Nanobody design against a Promicromonospora citrea DUF7674 protein

The starting design is a nanobody that lays its CDR loops across a helical, largely acidic face of the DUF7674 domain-containing protein from Promicromonospora citrea. All complexes described here are computer models, and the binding outcomes are predictions drawn from them rather than measurements.

Target sequence: MNSAERTVVDLVREIPYFEDVLLAHSFAPDVVLPHVFFSLVLEEVMADFNSSANSFDRAALFAFLERCLAGRQEEVVEVVTTSFIDDLPWPGQEGEEIVDELPPLLAEEYRRSHSTG

Starting nanobody: QVQLQESGGGTVQPGGSLKLSCSAAPEYAKRITNIGWFRQAPGQEREFVAGINLYSGIRYYADSVKGRFTISRDNAMNAVYLQMNSVKAEDTAVYYCAARAVWYTEDGYERKLYWGQGTQVTVSS

This is the structural model for those sequences.
Amino acid sequence: MNSAERTVVDLVREIPYFEDVLLAHSFAPDVVLPHVFFSLVLEEVMADFNSSANSFDRAALFAFLERCLAGRQEEVVEVVTTSFIDDLPWPGQEGEEIVDELPPLLAEEYRRSHSTG
Amino acid sequence: QVQLQESGGGTVQPGGSLKLSCSAAPEYAKRITNIGWFRQAPGQEREFVAGINLYSGIRYYADSVKGRFTISRDNAMNAVYLQMNSVKAEDTAVYYCAARAVWYTEDGYERKLYWGQGTQVTVSS
Repeated sequence: MNSAERTVVDLVREIPYFEDVLLAHSFAPDVVLPHVFFSLVLEEVMADFNSSANSFDRAALFAFLERCLAGRQEEVVEVVTTSFIDDLPWPGQEGEEIVDELPPLLAEEYRRSHSTG
Repeated sequence: QVQLQESGGGTVQPGGSLKLSCSAAPEYAKRITNIGWFRQAPGQEREFVAGINLYSGIRYYADSVKGRFTISRDNAMNAVYLQMNSVKAEDTAVYYCAARAVWYTEDGYERKLYWGQGTQVTVSS
């Protein structure tokens, strides 16, 4: 199991809410698709933010992702950036205010990926 | 350097339709993680219009175009299209294809957003 796959397992262990996300999109429970998983995590985050449902600890999730960036493992950084950060709302998309909740490393990566010029 | 080529711009009447296309050189196709469209009207900042995450297939739209514009890609995943329906005067702008690509170099992991040269769309009666 590579480091990105281990990160999926670690996230579900730390924030059990996301176990259902993992299981609902896996035909084989021992097959982990990190890019798909983190894309679905973002969908849950945005649905929760836009509805004010407060269904899970969003700050704990952002802290987890912050540690992923701080750890600087290439496969983990790639998954978090390409399948979570890069798909966060641009200005003019619903929920763009979620950017204000990002801790420093996530916020820096967001600014890098969402610059038009 | 990712090279993007847009086409399909032109003049269209209000309520009409137009389809934009964008292609990346084949040698860059595996490196692209996100591709989409931005637009810039005179005197305004460039704004997001629509995008696709190529890992998940999830499509995203600016609120101003939801229900009117559709982003898609062909089965070979060599090109992306923006179908513009029910166009309005406010859709007049230069439309830019944008692609995010990843590079693994000796200096590490890099992720950059690349732009086409733009194609003009003018909505006029």

Residues are numbered sequentially along each chain, without an antibody numbering scheme. The binder's N34 in CDR1 and N53 and Y60 in CDR2 all hydrogen bond to target D87. Binder Y55 and Y104 hydrogen bond to target E78, and Y109 to target T81. In CDR3, R100 and R111 form salt bridges with target D86, and R111 also reaches target E109. Binder F38, F48 and L113 gather around target W90. Every mutation is made in the binder, on the best design so far, called the parent sequence.

The first round makes G108S in CDR3, which outperforms the starting design in silico. The glycine only grazes target E74, and the serine has no lasting contact with the target. Elsewhere, binder N53 gains a hydrogen bond to target S83 and lies less closely against D87. Serine is less flexible than glycine and may steady the loop, though the contacts do not establish this. G108S is carried forward.

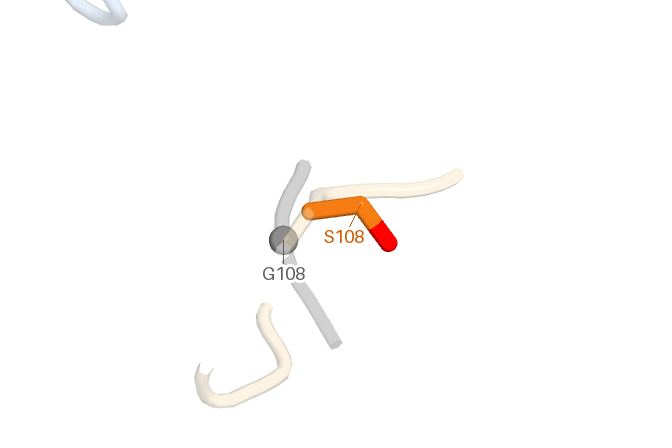
G108S, with no target residue near enough to draw; close-ups show the old side chain in gray, the new one in orange and target residues in blue. Here and below, any dashes link polar atoms that lie close in one sampled model; the text counts only contacts that most of the models share.

Y55W in CDR2 and R100K in CDR3 come next, and together they underperform the parent sequence by a wide margin. Tryptophan stays against target H35 but gives up the tyrosine's contact with T82 and its hydrogen bond to E78. Lysine still lies along target D86 and S113, but bonds to their backbones and loses the salt bridge to D86. Either change could be responsible, and neither is kept.

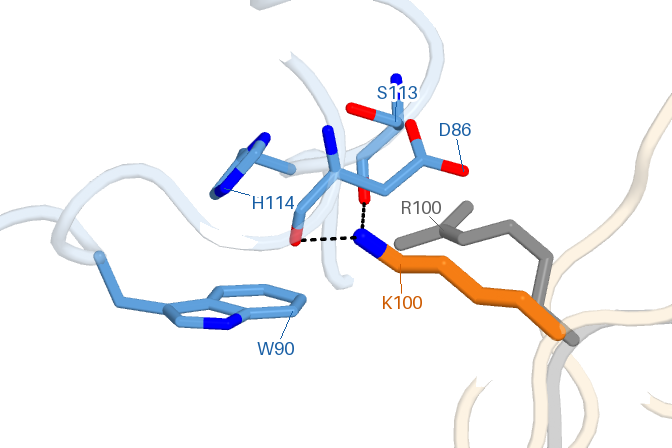
R100K, with target D86, W90, S113 and H114.

Pairing Y55R with D107G gives a design that outperforms the parent sequence in silico. Arginine keeps the contact with target H35, lets go of T82, and replaces the hydrogen bond to E78 with a salt bridge. CDR3 position 107 has no stable target contact as either aspartate or glycine. Both mutations make the binder less negative, which plausibly suits an acidic surface, but their contributions cannot be separated. Both join the parent sequence.

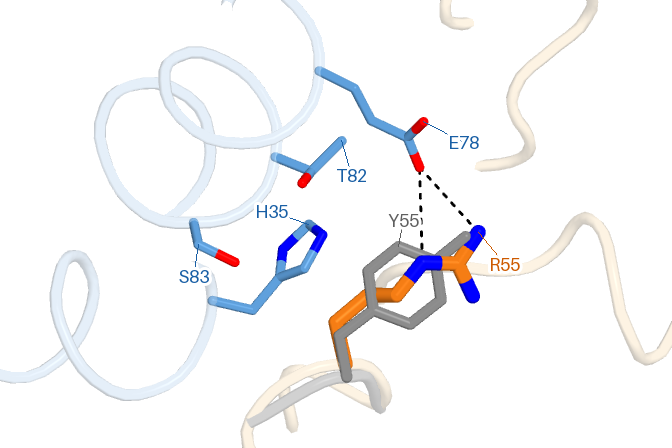
Y55R, with target H35, E78, T82 and S83.

With R111S in CDR3, the design underperforms heavily. The arginine lies across target T81 and D86, forms salt bridges with D86 and E109, and hydrogen bonds to the E109 backbone. Serine, short and uncharged, retains none of this. The nanobody also shifts on the target, losing hydrogen bonds from its N53 to S83 and from its Y109 to T81, which suggests that R111 anchors the wider interface. The arginine stays.

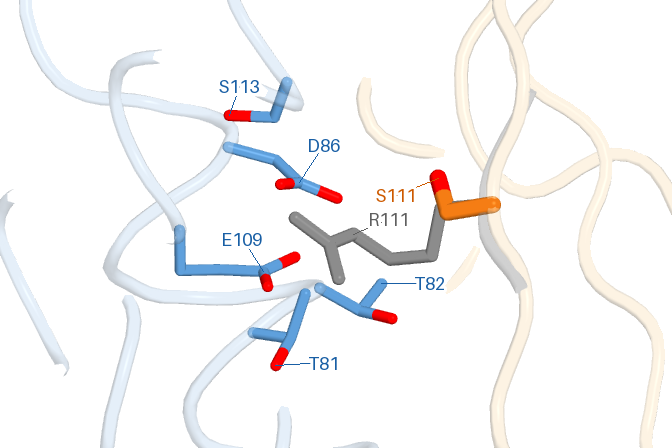
R111S, with target T81, T82, D86, E109 and S113.

R55H also falls far below the parent sequence in silico. Histidine still touches target H35, but it is shorter and mostly neutral, and the salt bridge to E78 disappears. Neighboring binder S56 loses its hold on target V36 and S39, and N53 its bond to S83. New contacts elsewhere, including binder F38 against target T116, apparently do not make up for the loosened CDR2. R55 is retained.

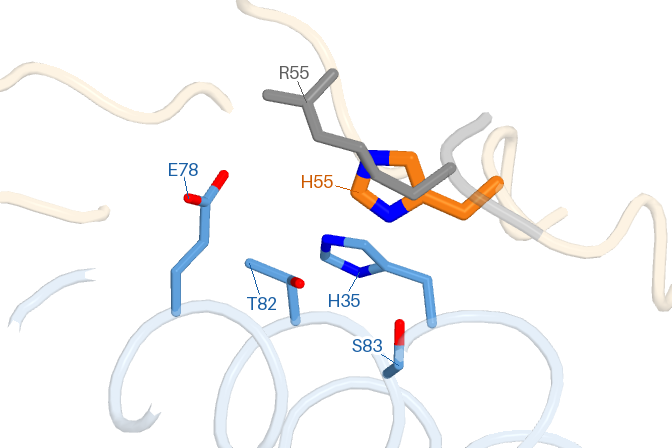
R55H, with target H35, E78, T82 and S83.

The next round tries Y60Q in CDR2, and it underperforms badly. The tyrosine rests against target L42 and D87 and hydrogen bonds to the D87 side chain. Glutamine leaves L42 and bonds to the D87 backbone instead, while binder R55 and S56 slip off target H35 and V36. A flexible amide seems a poor substitute for a ring that holds its donor in place, and the mutation is dropped.

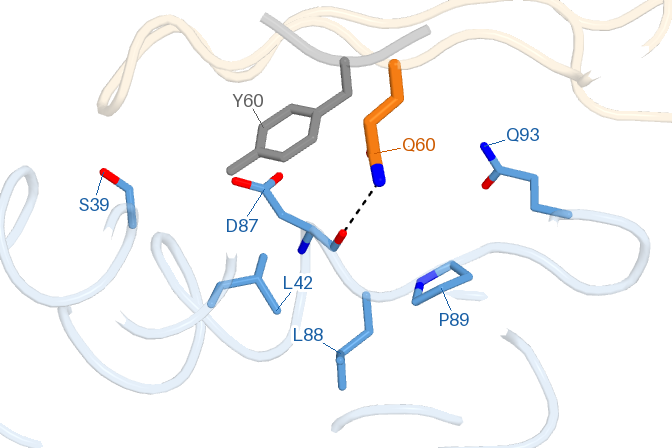
Y60Q, with target S39, L42, D87, L88, P89 and Q93.

Y60F, at the same position, likewise underperforms the parent sequence by a large margin. Phenylalanine remains against target D87 but has no hydroxyl to bond with it, and the L42 contact goes too. The ring alone appears insufficient beside this carboxylate, so tyrosine stays.

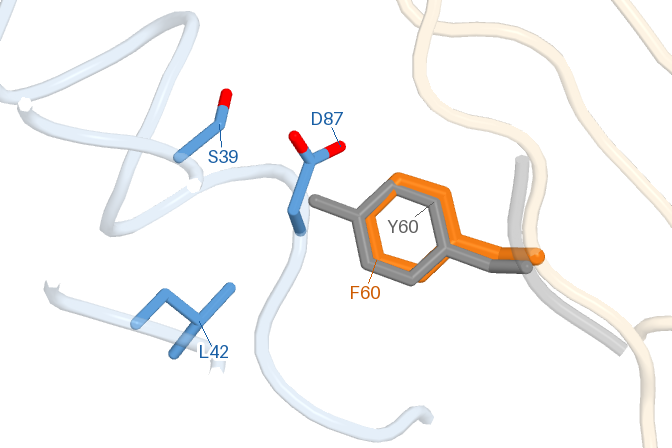
Y60F, with target S39, L42 and D87.

Y60H performs on a par with the parent sequence in silico. Histidine also loses target L42, yet it both touches D87 and hydrogen bonds to its side chain. Comparing the substitutions at this position suggests that a ring able to donate to the carboxylate matters more than reaching L42. With no advantage to the change, Y60 remains.

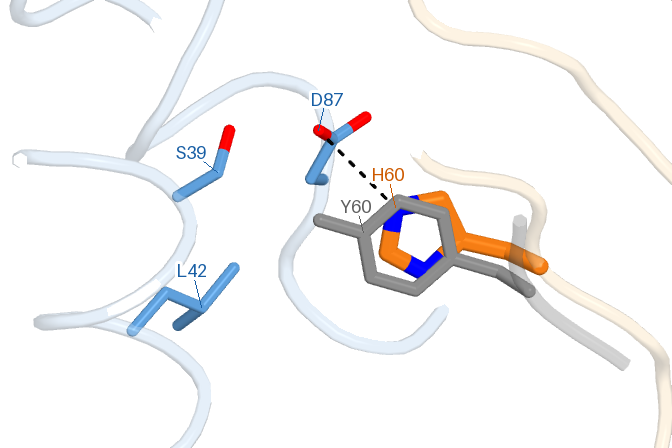
Y60H, with target S39, L42 and D87.

The combination of T33I in CDR1 and R111E in CDR3 underperforms severely. The model cannot place this variant reliably, so its contacts are unknown. In the parent sequence, T33 touches target T82 and R111 pairs with target D86 and E109. A glutamate would probably be repelled by those acids, although the bulkier isoleucine may contribute as well. Both mutations are discarded.

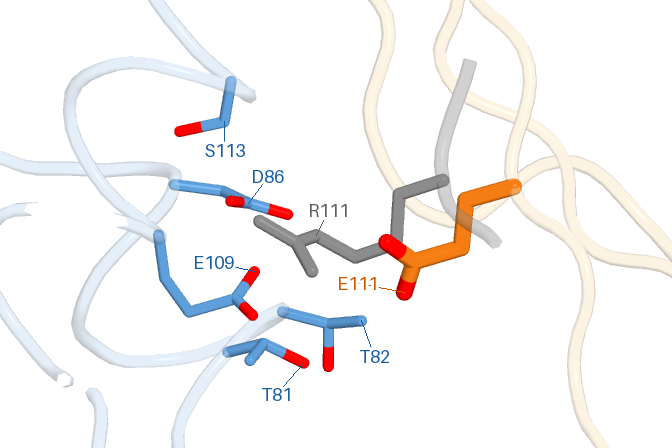
R111E overlaid on the parent sequence's pose, with target T81, T82, D86, E109 and S113.

N53Q and S56H, both in CDR2, together underperform greatly in silico, again without a dependable binding position. In the parent sequence, N53 hydrogen bonds to target S83, D87 and the backbone of T82, while S56 sits against H35 and V36 and bonds to S39. Both replacements are larger and may crowd this close polar fit, but the round cannot tell which does the harm. Neither is kept.

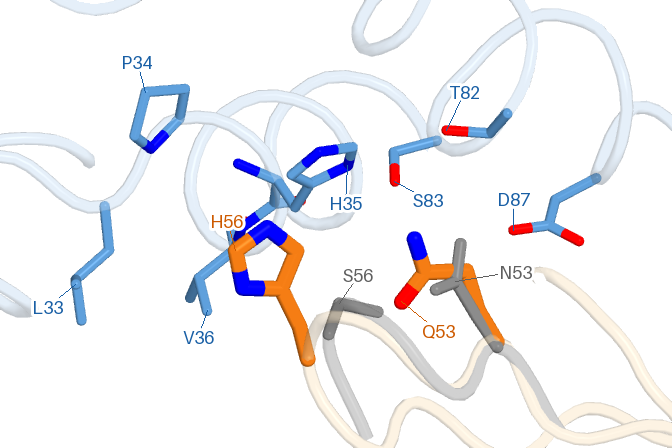
S56H and N53Q overlaid on the parent sequence's pose, with target residues including H35, V36, T82, S83 and D87.

Made alone, R111Y underperforms the parent sequence by far and leaves the placement of the nanobody uncertain. Tyrosine offers bulk and a hydroxyl but cannot form salt bridges with target D86 and E109. Taken with the serine and glutamate variants, this points to a need for positive charge on a long side chain. R111 is retained.

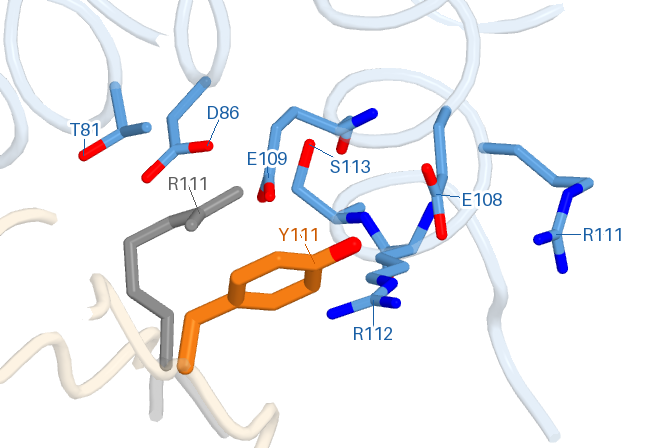
R111Y in the binder, overlaid on the parent sequence's pose, with target residues including T81, D86, E109 and S113.

I35V, in the binder's CDR1, outperforms the parent sequence in silico. Neither isoleucine nor the slightly smaller valine makes a persistent target contact, and the only interface change is that binder R100 loses its salt bridge to target D86. The contacts do not explain the gain, which might come from an adjustment within the nanobody. I35V is carried forward.

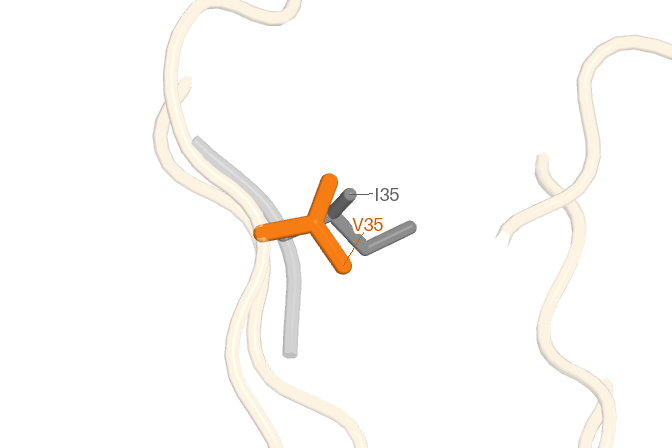
I35V, with no target residue close enough to be shown.

R55P comes out about level with the parent sequence. Proline gives up the salt bridge to target E78 but sits against both H35 and T82. Binder R100 regains its salt bridge to D86, while Y60 loses its hydrogen bond to D87, so that bond is not indispensable in every setting. Position 55 evidently does not require a charge: the extra contact with T82, or a stiffer loop, may compensate in a way that histidine does not. The parent sequence keeps R55.

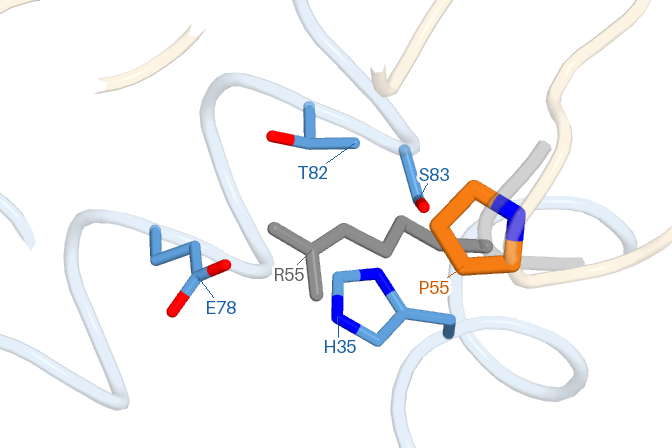
R55P, with target H35, E78, T82 and S83.

Changing R100L and Y104L together in CDR3 produces a design that underperforms sharply in silico. Leucine at 100 still lies against target D86 and S113 but cannot make the arginine's hydrogen bond to the S113 backbone. Leucine at 104 only brushes target E74, whereas the tyrosine rests on E74 and E78 and bonds to E78. Removing donors beside acidic residues is a likely cause, though the cost of each mutation is unknown. Both are rejected.

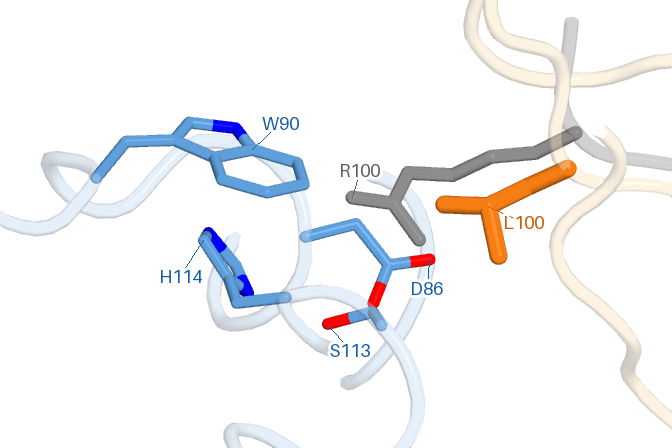
R100L, with target D86, W90, S113 and H114.

N53K underperforms the parent sequence by a wide margin, and the model finds no trustworthy arrangement of the complex. Although lysine could in principle pair with target D87, it is probably too long for the site where asparagine bonds to T82, S83 and D87. Added positive charge is therefore no general remedy on this surface. N53 stays.

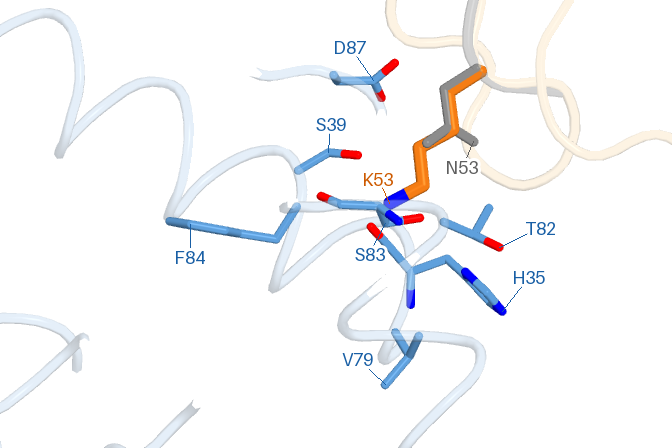
N53K overlaid on the parent sequence's pose, with target residues including H35, S39, T82, S83 and D87.

The best design overall carries I35V, Y55R, D107G and G108S. It far outperforms the starting design in silico, and its interface is predicted with confidence. Of the mutated residues, only R55 makes steady contact with the target.

Final nanobody: QVQLQESGGGTVQPGGSLKLSCSAAPEYAKRITNVGWFRQAPGQEREFVAGINLRSGIRYYADSVKGRFTISRDNAMNAVYLQMNSVKAEDTAVYYCAARAVWYTEGSYERKLYWGQGTQVTVSS

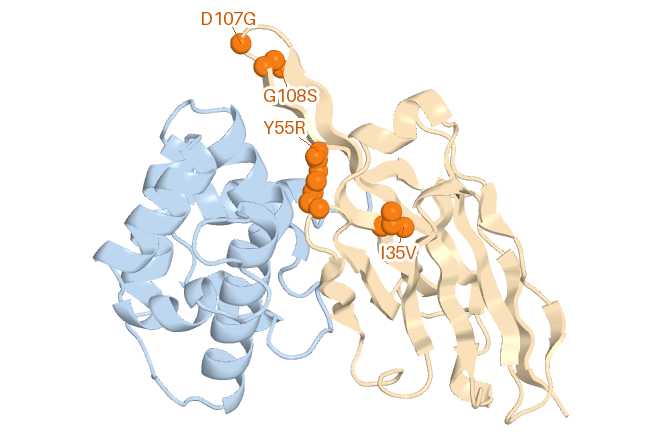
The final complex, with the target in pale blue, the binder in pale orange and the side chains that differ from the start as orange spheres.

The predictions favor a binder that meets this target's carboxylates with well-placed charges and hydrogen bond donors. They favor arginine at binder position 111, spanning target D86 and E109, and a compact asparagine at 53 beside target T82, S83 and D87. Position 60 does best with a ring that can donate to D87, either tyrosine or histidine. At 55, arginine and proline do comparably, each touching target H35 plus either E78 or T82, while variants that touch only H35 fare poorly. Binder S56, R100 and Y104 look worth keeping, although they are only changed in pairs of mutations. The binder's hydrophobic group around target W90 persists but is untested.

The modeled results argue against removing or reversing the charge at binder position 111, lengthening the side chain at 53, placing phenylalanine or glutamine at 60, and placing histidine at 55. They also suggest that small changes just off the interface, as at binder positions 35 and 108, can improve predicted binding while the main contacts stay in place.